# Tuning a nanobody against a bacterial toxin

The target was the cytotoxic translational repressor of a toxin-antitoxin stability system from the Terrabacteria group.

Target sequence, possibly a single domain: MPTFETHPRFERDVAKLTQEQYTQWKRALKVFIEAVNTRQFPPHLRVKRVRSVQGVWEMSWAEDGRATFEYGDERRQGETHVYWRRVGTHDIFRNP

Starting nanobody, numbered sequentially along the chain: QVQLQESGGGLVQPGGSLRLSCAASGFSFEKYFMSWVRQAPEKGLEWVSTIGVIPGMTYYKDSVKGRFTVSRDNAKNTLYLQMNSLKPEDAAQYYCARTFTTDNNPSNITIDLRGQGTQVTVSS

Modelled complex:
């Protein structure tokens, strides 16, 4: 199972999600967790680099739902480590 | 009204165990990081443990690692702290807290809601 840390802004971003958005994000997160160790993501997650910020990646969890993350050094051998940065609508790209 | 209510404290002998519970009401519990903090007489608040919103996100003060386990049941809006191998230095008032981290260190927290606490006493 991958390991996670979060940027302080991510914590506040999650708190601002509506219940429907949170449920959608949790569903997408489950799919992300299953795929991240091989980095073979299903196309519907639309995982790709954020071109404006080196080392930052994005995924989609709803039609207007986005989250950004970074890969970090492993905390447990053989497990991918992910830093979550933002979660919200596409407006998060003003500061991804 | 938004509140946190701790329970499960008591008197135990060294090496004993306690399980603390914290019932949350009035907010969307599952969306928040939650922490346990403690305060011994004439001391400041000390961070003990934090649990995040993603599975496997648990963090512990070094002196309690391997002895304490934080967990949450989002369906019951309840935070738990299982305390094993208790020591006299663990004796304190334990508080459940809704928290945000202030940097990338989970021990550096801002508390925006705290309960009244539950007392843990370790004899001798």
């Amino acid at each position: 199972m991958p390991t996670f840390e979060t940027h302080p802004r991510f914590e506040r971003d999650v708190a601002k999600l509506t219940q429907e958005q949170y449920t959608q994000w949790k569903r997408a997160l489950k799919v992300f967790i299953e795929a991240v160790n091989t980095r073979q993501f299903p196309p519907h997650l639309r995982v790709k680099r954020v071109r404006s910020v080196q080392g930052v990646w994005e995924m989609s969890w709803a039609e207007d739902g986005r989250a950004t993350f970074e890969y970090g050094d492993e905390r447990r051998q053989g497990e991918t480590h992910v830093y979550w940065r933002r979660v919200g609508t596409h407006d998060i790209f003003r500061n991804p | 009204q938004v509140q946190l209510q701790e329970s499960g404290g008591g008197l135990v002998q060294p090496g004993g165990s306690l399980r603390l519970s914290c019932a949350a009401s009035g907010f969307s519990f599952e969306k928040y990081f939650m922490s346990w903090v403690r305060q011994a007489p004439e001391k400041g608040l000390e961070w003990v443990s934090t649990i995040g919103v993603i599975p496997g996100m648990t963090y512990y003060k070094d002196s309690v690692k391997g002895r304490f386990t934080v967990s949450r049941d989002n369906a019951k809006n309840t935070l738990y702290l299982q305390m094993n191998s208790l020591k006299p230095e663990d004796a304190a008032q334990y508080y459940c807290a809704r928290t945000f981290t202030t940097d990338n260190n989970p021990s550096n927290i801002t508390i925006d809601l705290r309960g009244q606490g539950t007392q843990v006493t370790v004899s001798s």

Every structure and outcome here came from computational prediction, and none was measured in an experiment.

## 1. Tyr32 to Trp and Ile54 to Pro

The first variant changed two binder residues. Tyr32 in CDR1 rested on the target's Ala15, while Ile54 in CDR2 sat among the target's Phe4, Phe10, Trp25, Leu29 and Trp84. The pair was predicted to be strongly deleterious relative to the starting design, which remained the baseline. No reliable complex emerged. Proline may have filled the hydrophobic pocket poorly or bent the loop, though either mutation could have been responsible.

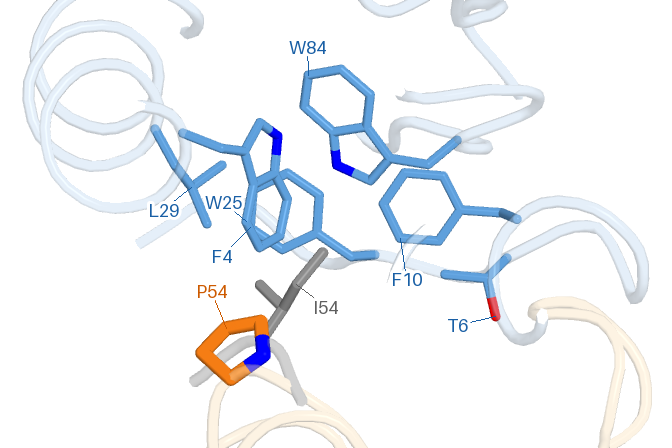
Ile54 to Pro overlaid on the baseline pose, with the old side chain in gray, the new one in orange and target residues, including Phe4, Trp25 and Trp84, in blue. These views use one predicted model apiece and draw its polar contacts as dashes; the description keeps to bonds found in a majority of the models.

## 2. Phe33 to Tyr

Phe33 in CDR1 lay against the target's Thr6 and Glu11. Adding a hydroxyl to its ring was expected to hurt. Tyrosine kept both contacts and even formed a hydrogen bond to Thr6, but that bond perhaps failed to repay the cost of pulling the hydroxyl out of water.

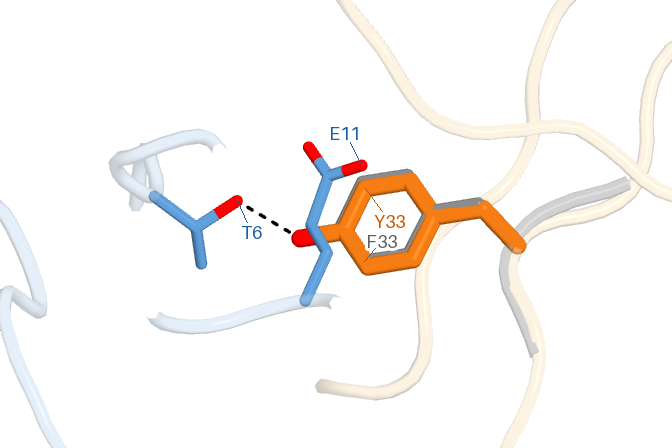
Phe33 to Tyr beside the target's Thr6 and Glu11.

## 3. Tyr32 to Val and Ile54 to Ser

This variant shrank both the binder's ring on target Ala15 and its isoleucine in the hydrophobic pocket. The combination was expected to hurt badly, and the nanobody could not be placed with confidence. A small, polar serine probably left the pocket underfilled, although its effect could not be separated from that of valine.

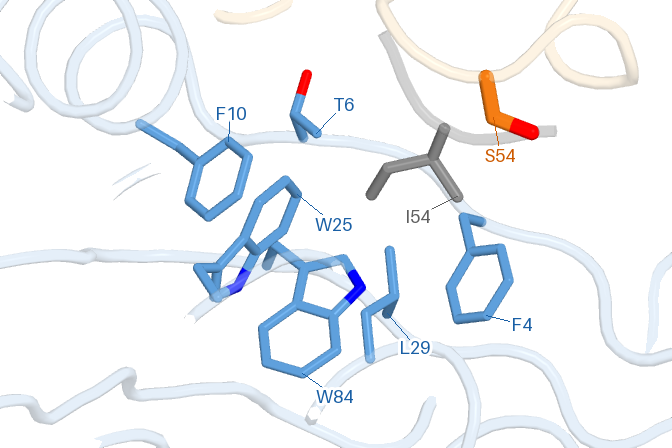
Ile54 to Ser on the baseline pose, among the target's Phe4, Phe10, Trp25, Leu29 and Trp84.

## 4. Pro55 to Trp

Pro55 in CDR2 only grazed the target's Met1 and Phe4. Tryptophan here was predicted to be highly deleterious, leaving no convincing binding arrangement. The proline may have helped shape the loop, or the large indole may have lacked room.

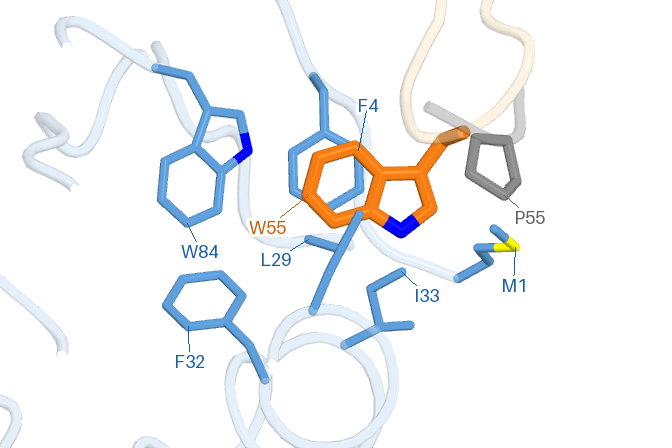
Pro55 to Trp on the baseline pose, near the target's Met1, Phe4, Leu29 and Trp84.

## 5. Phe100 to His and Thr101 to Arg

In CDR3, Phe100 leaned on the target's Glu11 and Arg12, while Thr101 touched Glu11 and hydrogen-bonded to it through backbone and side chain. Replacing both was predicted to be deleterious.

Arg101 kept the backbone bond and gained a salt bridge to Glu11, hydrogen bonds to target Thr6 and contact with target Pro8. However, His100 scarcely reached Glu11 and Arg12, and the binder's Met57 lost contact with target Glu5. The lost packing plausibly outweighed the new polar interactions.

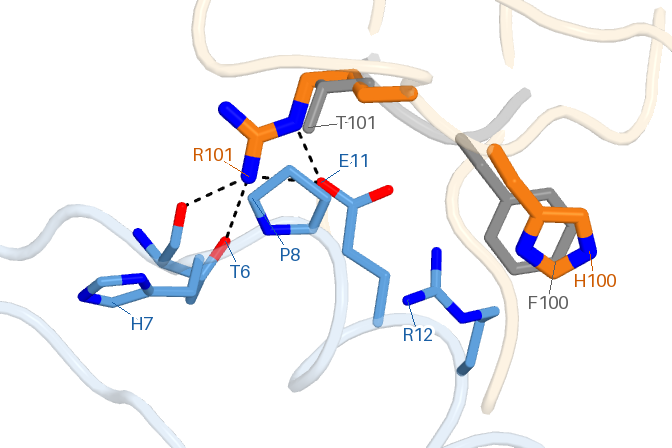
Phe100 to His and Thr101 to Arg, with the target's Thr6, Pro8, Glu11 and Arg12.

## 6. Tyr59 to Asp and Thr102 to Phe

Tyr59 in CDR2 made a hydrogen bond to the backbone of target Phe4, and Thr102 in CDR3 brushed target Pro8. Together, the mutations were expected to hurt severely. No dependable pose was found. Aspartate was probably unable to replace the tyrosine's bond, and phenylalanine may also have disturbed CDR3.

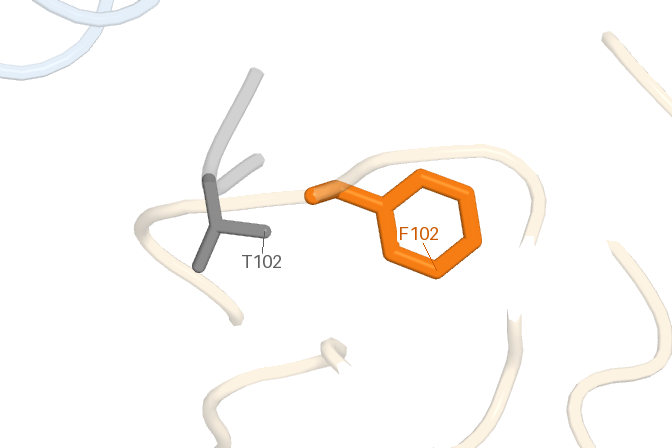
Thr102 to Phe on the baseline pose, with no target residue near enough to draw.

## 7. Ile54 to Tyr and Asn104 to Val

The binder's Ile54 occupied the hydrophobic pocket, whereas Asn104 in CDR3 made only glancing contact with the target's Thr6, His7 and Pro8. This variant was predicted to be strongly deleterious and gave no trustworthy complex. Tyrosine may have been too long or too polar for the pocket, but neither mutation was tried alone.

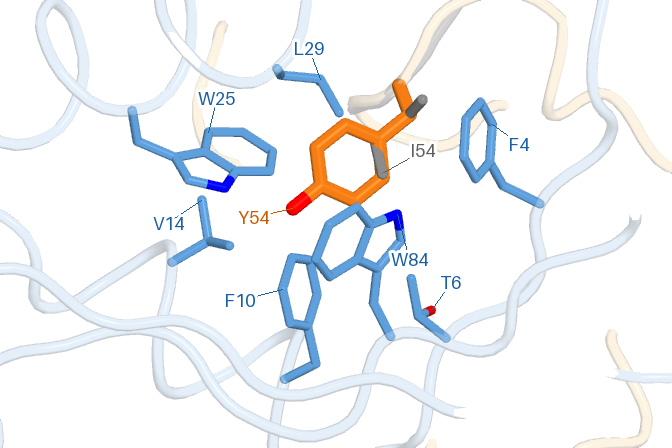
Ile54 to Tyr on the baseline pose, with the target's Phe4, Phe10, Val14, Trp25 and Trp84.

## 8. Thr101 to Ser

This mutation removed a methyl group from the binder's Thr101, which both touched and hydrogen-bonded to target Glu11. It was predicted to be beneficial, and the variant became the new baseline. Ser101 kept the backbone and side-chain hydrogen bonds, while its packing moved from Glu11 to target Pro8. The smaller residue may have fitted more comfortably against this helix while still offering a hydroxyl to the carboxylate.

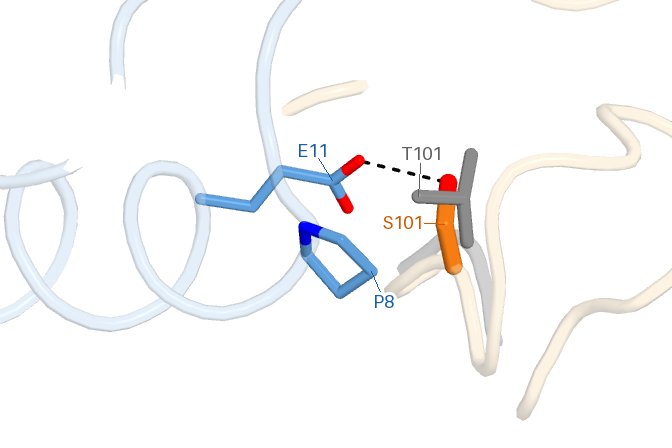
Thr101 to Ser beside the target's Pro8 and Glu11.

## 9. Phe33 to Trp

With Ser101 in place, the binder's ring against target Thr6 and Glu11 was enlarged. The mutation was expected to hurt greatly, and the nanobody's position became uncertain. The indole may have been hard to accommodate in this background.

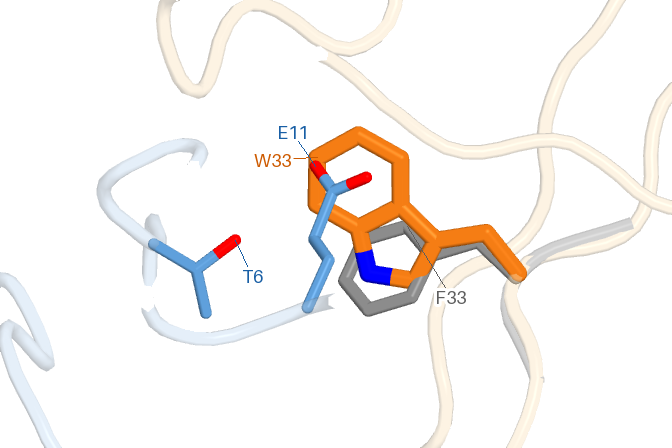
Phe33 to Trp on the baseline pose, next to the target's Thr6 and Glu11.

## 10. Phe33 to Trp and Thr102 to Lys

The same replacement of Phe33, beside target Thr6 and Glu11, was paired with a lysine at binder position 102, where threonine had skimmed target Pro8. This pair was expected to help, and both mutations joined Ser101 in the baseline.

Trp33 retained the old contacts and extended to the target's Phe10 and Val14, probably burying more hydrophobic surface. Lys102 still only skimmed Pro8. Since tryptophan alone had fared so poorly, it apparently depended on the lysine, for reasons the contacts did not reveal. Lysine was never tried by itself.

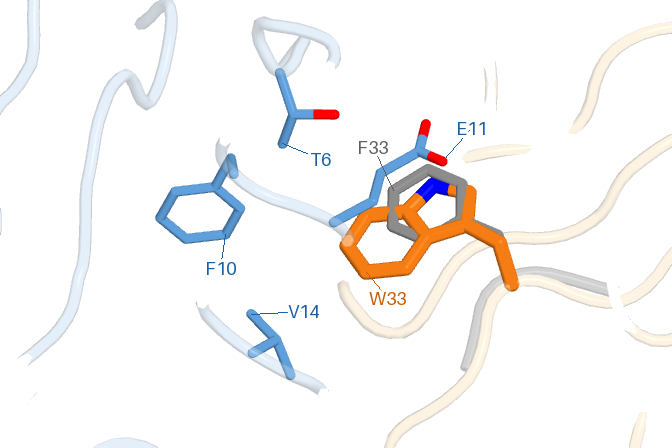
Phe33 to Trp with the target's Thr6, Phe10, Glu11 and Val14.

## 11. Val53 to Glu

Val53 in CDR2 rested against the target's Trp25. A large deleterious effect was predicted for glutamate, with no well-defined complex. Placing a negative charge against an aromatic, water-avoiding surface was the likely cost.

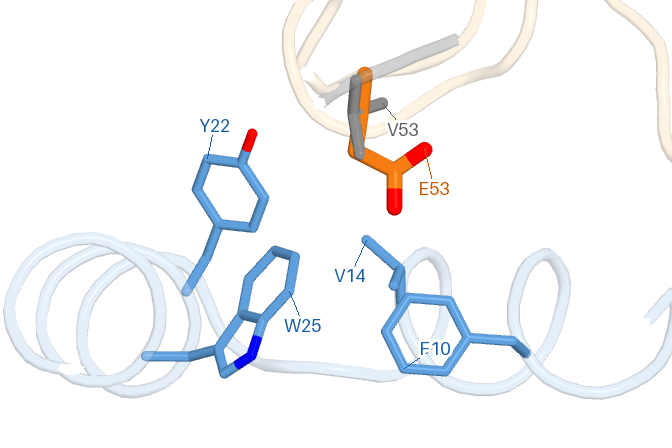
Val53 to Glu on the baseline pose, near the target's Phe10, Val14, Tyr22 and Trp25.

## 12. Tyr32 to Trp

The binder's Tyr32, which lay on target Ala15, was now mutated by itself. Tryptophan was expected to hurt substantially. The nanobody shifted to a different pose, where Trp32 had no consistent partner on the target. The wider ring perhaps did not fit the original arrangement of CDR1.

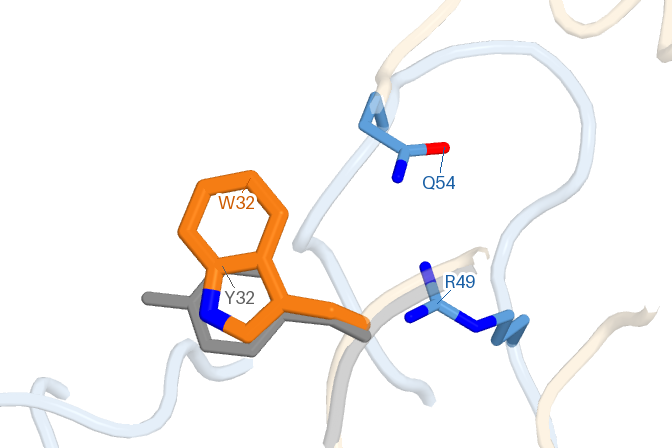
Tyr32 to Trp, with the baseline binder laid onto the variant's pose and the target's Arg49 and Gln54 drawn.

## 13. Asp103 to Pro

Asp103 in CDR3 made only faint contact with target Pro8. Proline was predicted to be highly deleterious, even though it packed more closely against Pro8. The contacts did not explain the loss, but a constrained CDR3 backbone was one possibility.

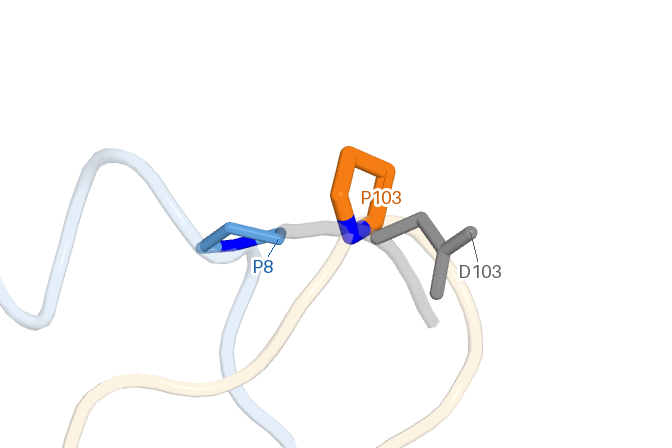
Asp103 to Pro beside the target's Pro8.

## 14. Lys31 to Met

Lys31 in CDR1 lay along target Tyr22 and hydrogen-bonded to the target backbone at Ala15 and Leu17. Switching to methionine was expected to hurt badly, and no credible pose remained. Methionine offers a similar flexible chain without the ammonium group, suggesting that the bonds to the backbone mattered.

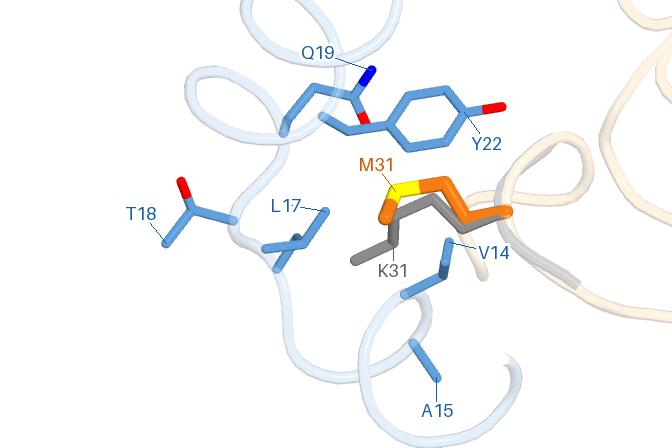
Lys31 to Met on the baseline pose, with the target's Ala15, Leu17 and Tyr22.

## 15. Glu30 to Arg

Glu30 in CDR1 hydrogen-bonded to target Gln19 and rested on target Tyr22, to which its backbone also bonded. The charge reversal was predicted to be severely deleterious, and the complex could not be modelled reliably. Arginine may have disrupted the Gln19 bond or been repelled by Lys26 on the same target helix.

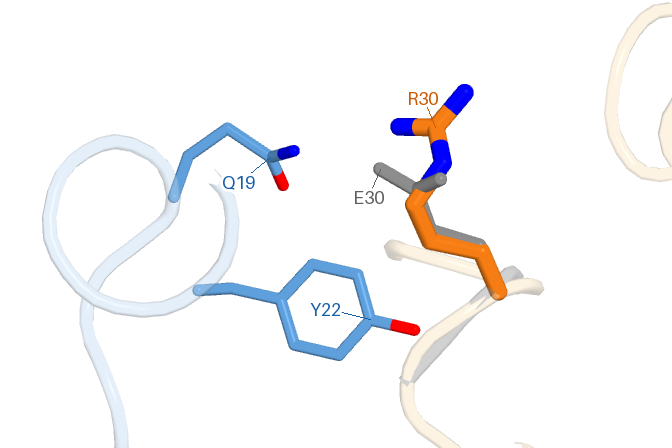
Glu30 to Arg on the baseline pose, beside the target's Gln19 and Tyr22.

## 16. Ile54 to Glu

In the current baseline, the binder's Ile54 nestled against the target's Phe4, Trp25, Leu29 and Trp84. Glutamate was expected to hurt greatly and yielded no settled binding mode. Burying a carboxylate among these nonpolar side chains was probably too costly.

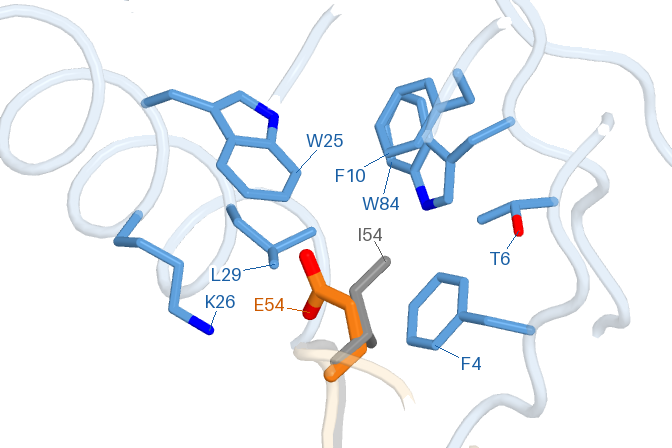
Ile54 to Glu on the baseline pose, among the target's Phe4, Trp25, Leu29 and Trp84.

## 17. Ile54 to Leu

This mutation moved the branch point of the binder side chain touching target Phe4, Trp25, Leu29 and Trp84. It was predicted to be beneficial and was carried forward. Leu54 kept the aromatic contacts and gave up Leu29, while the binder's Pro55 settled onto Phe4. Leucine preserved the size and hydrophobicity of isoleucine, and its shape may have let the loop sit better.

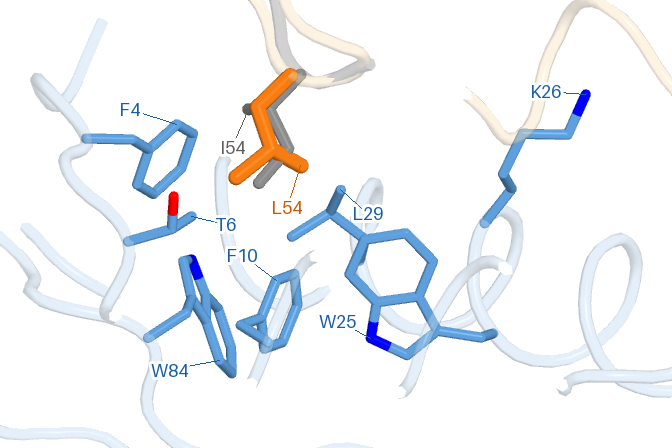
Ile54 to Leu among the target's Phe4, Trp25, Leu29 and Trp84.

## The resulting design

The best design combined Phe33 to Trp, Ile54 to Leu, Thr101 to Ser and Thr102 to Lys. Together they were predicted to be strongly beneficial relative to the start, and the interface was modelled with confidence.

Final sequence: QVQLQESGGGLVQPGGSLRLSCAASGFSFEKYWMSWVRQAPEKGLEWVSTIGVLPGMTYYKDSVKGRFTVSRDNAKNTLYLQMNSLKPEDAAQYYCARTFSKDNNPSNITIDLRGQGTQVTVSS

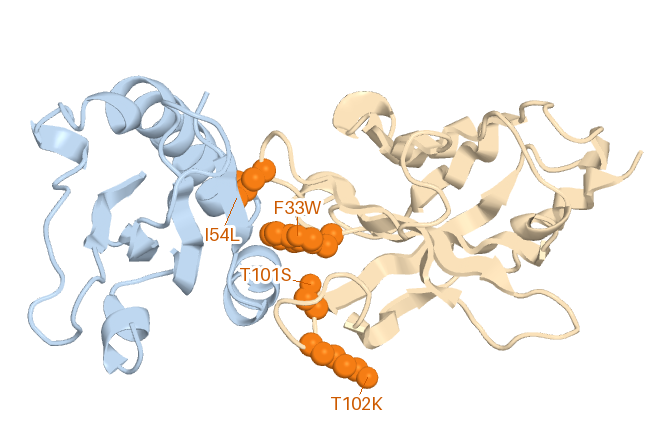
The final complex, with the target in pale blue, the binder in pale orange and the side chains that differ from the start as orange spheres.

## What this target wants from a binder

In CDR2, the predictions favored a medium-sized aliphatic residue at position 54, preferably leucine, against the target's Phe4, Trp25 and Trp84. They also favored keeping Val53 and Pro55 on either side, while Met57 added contact with target Thr6.

In CDR1, they favored an acidic Glu30, which in the final model bonded to target Gln19 and formed a salt bridge with target Lys26. The binder's Ser28 also bonded to Gln19. Lys31 supplied hydrogen bonds to the target backbone, and Tyr32 covered target Ala15. Trp33 reached the target's Phe10 and Val14, but was favored only alongside Lys102.

In CDR3, the preferred arrangement kept an aromatic Phe100 over the target's Glu11, Arg12 and Ala15, with a small, hydroxyl-bearing Ser101 bonded to Glu11.

The predictions argued against negative charge at binder positions 53 and 54, reversing the charge at 30 or removing it at 31. They also disfavored tryptophan at 32 or 55, tyrosine at 33 and proline at 103. New contacts alone were a poor guide, since several variants gained them and were still expected to hurt.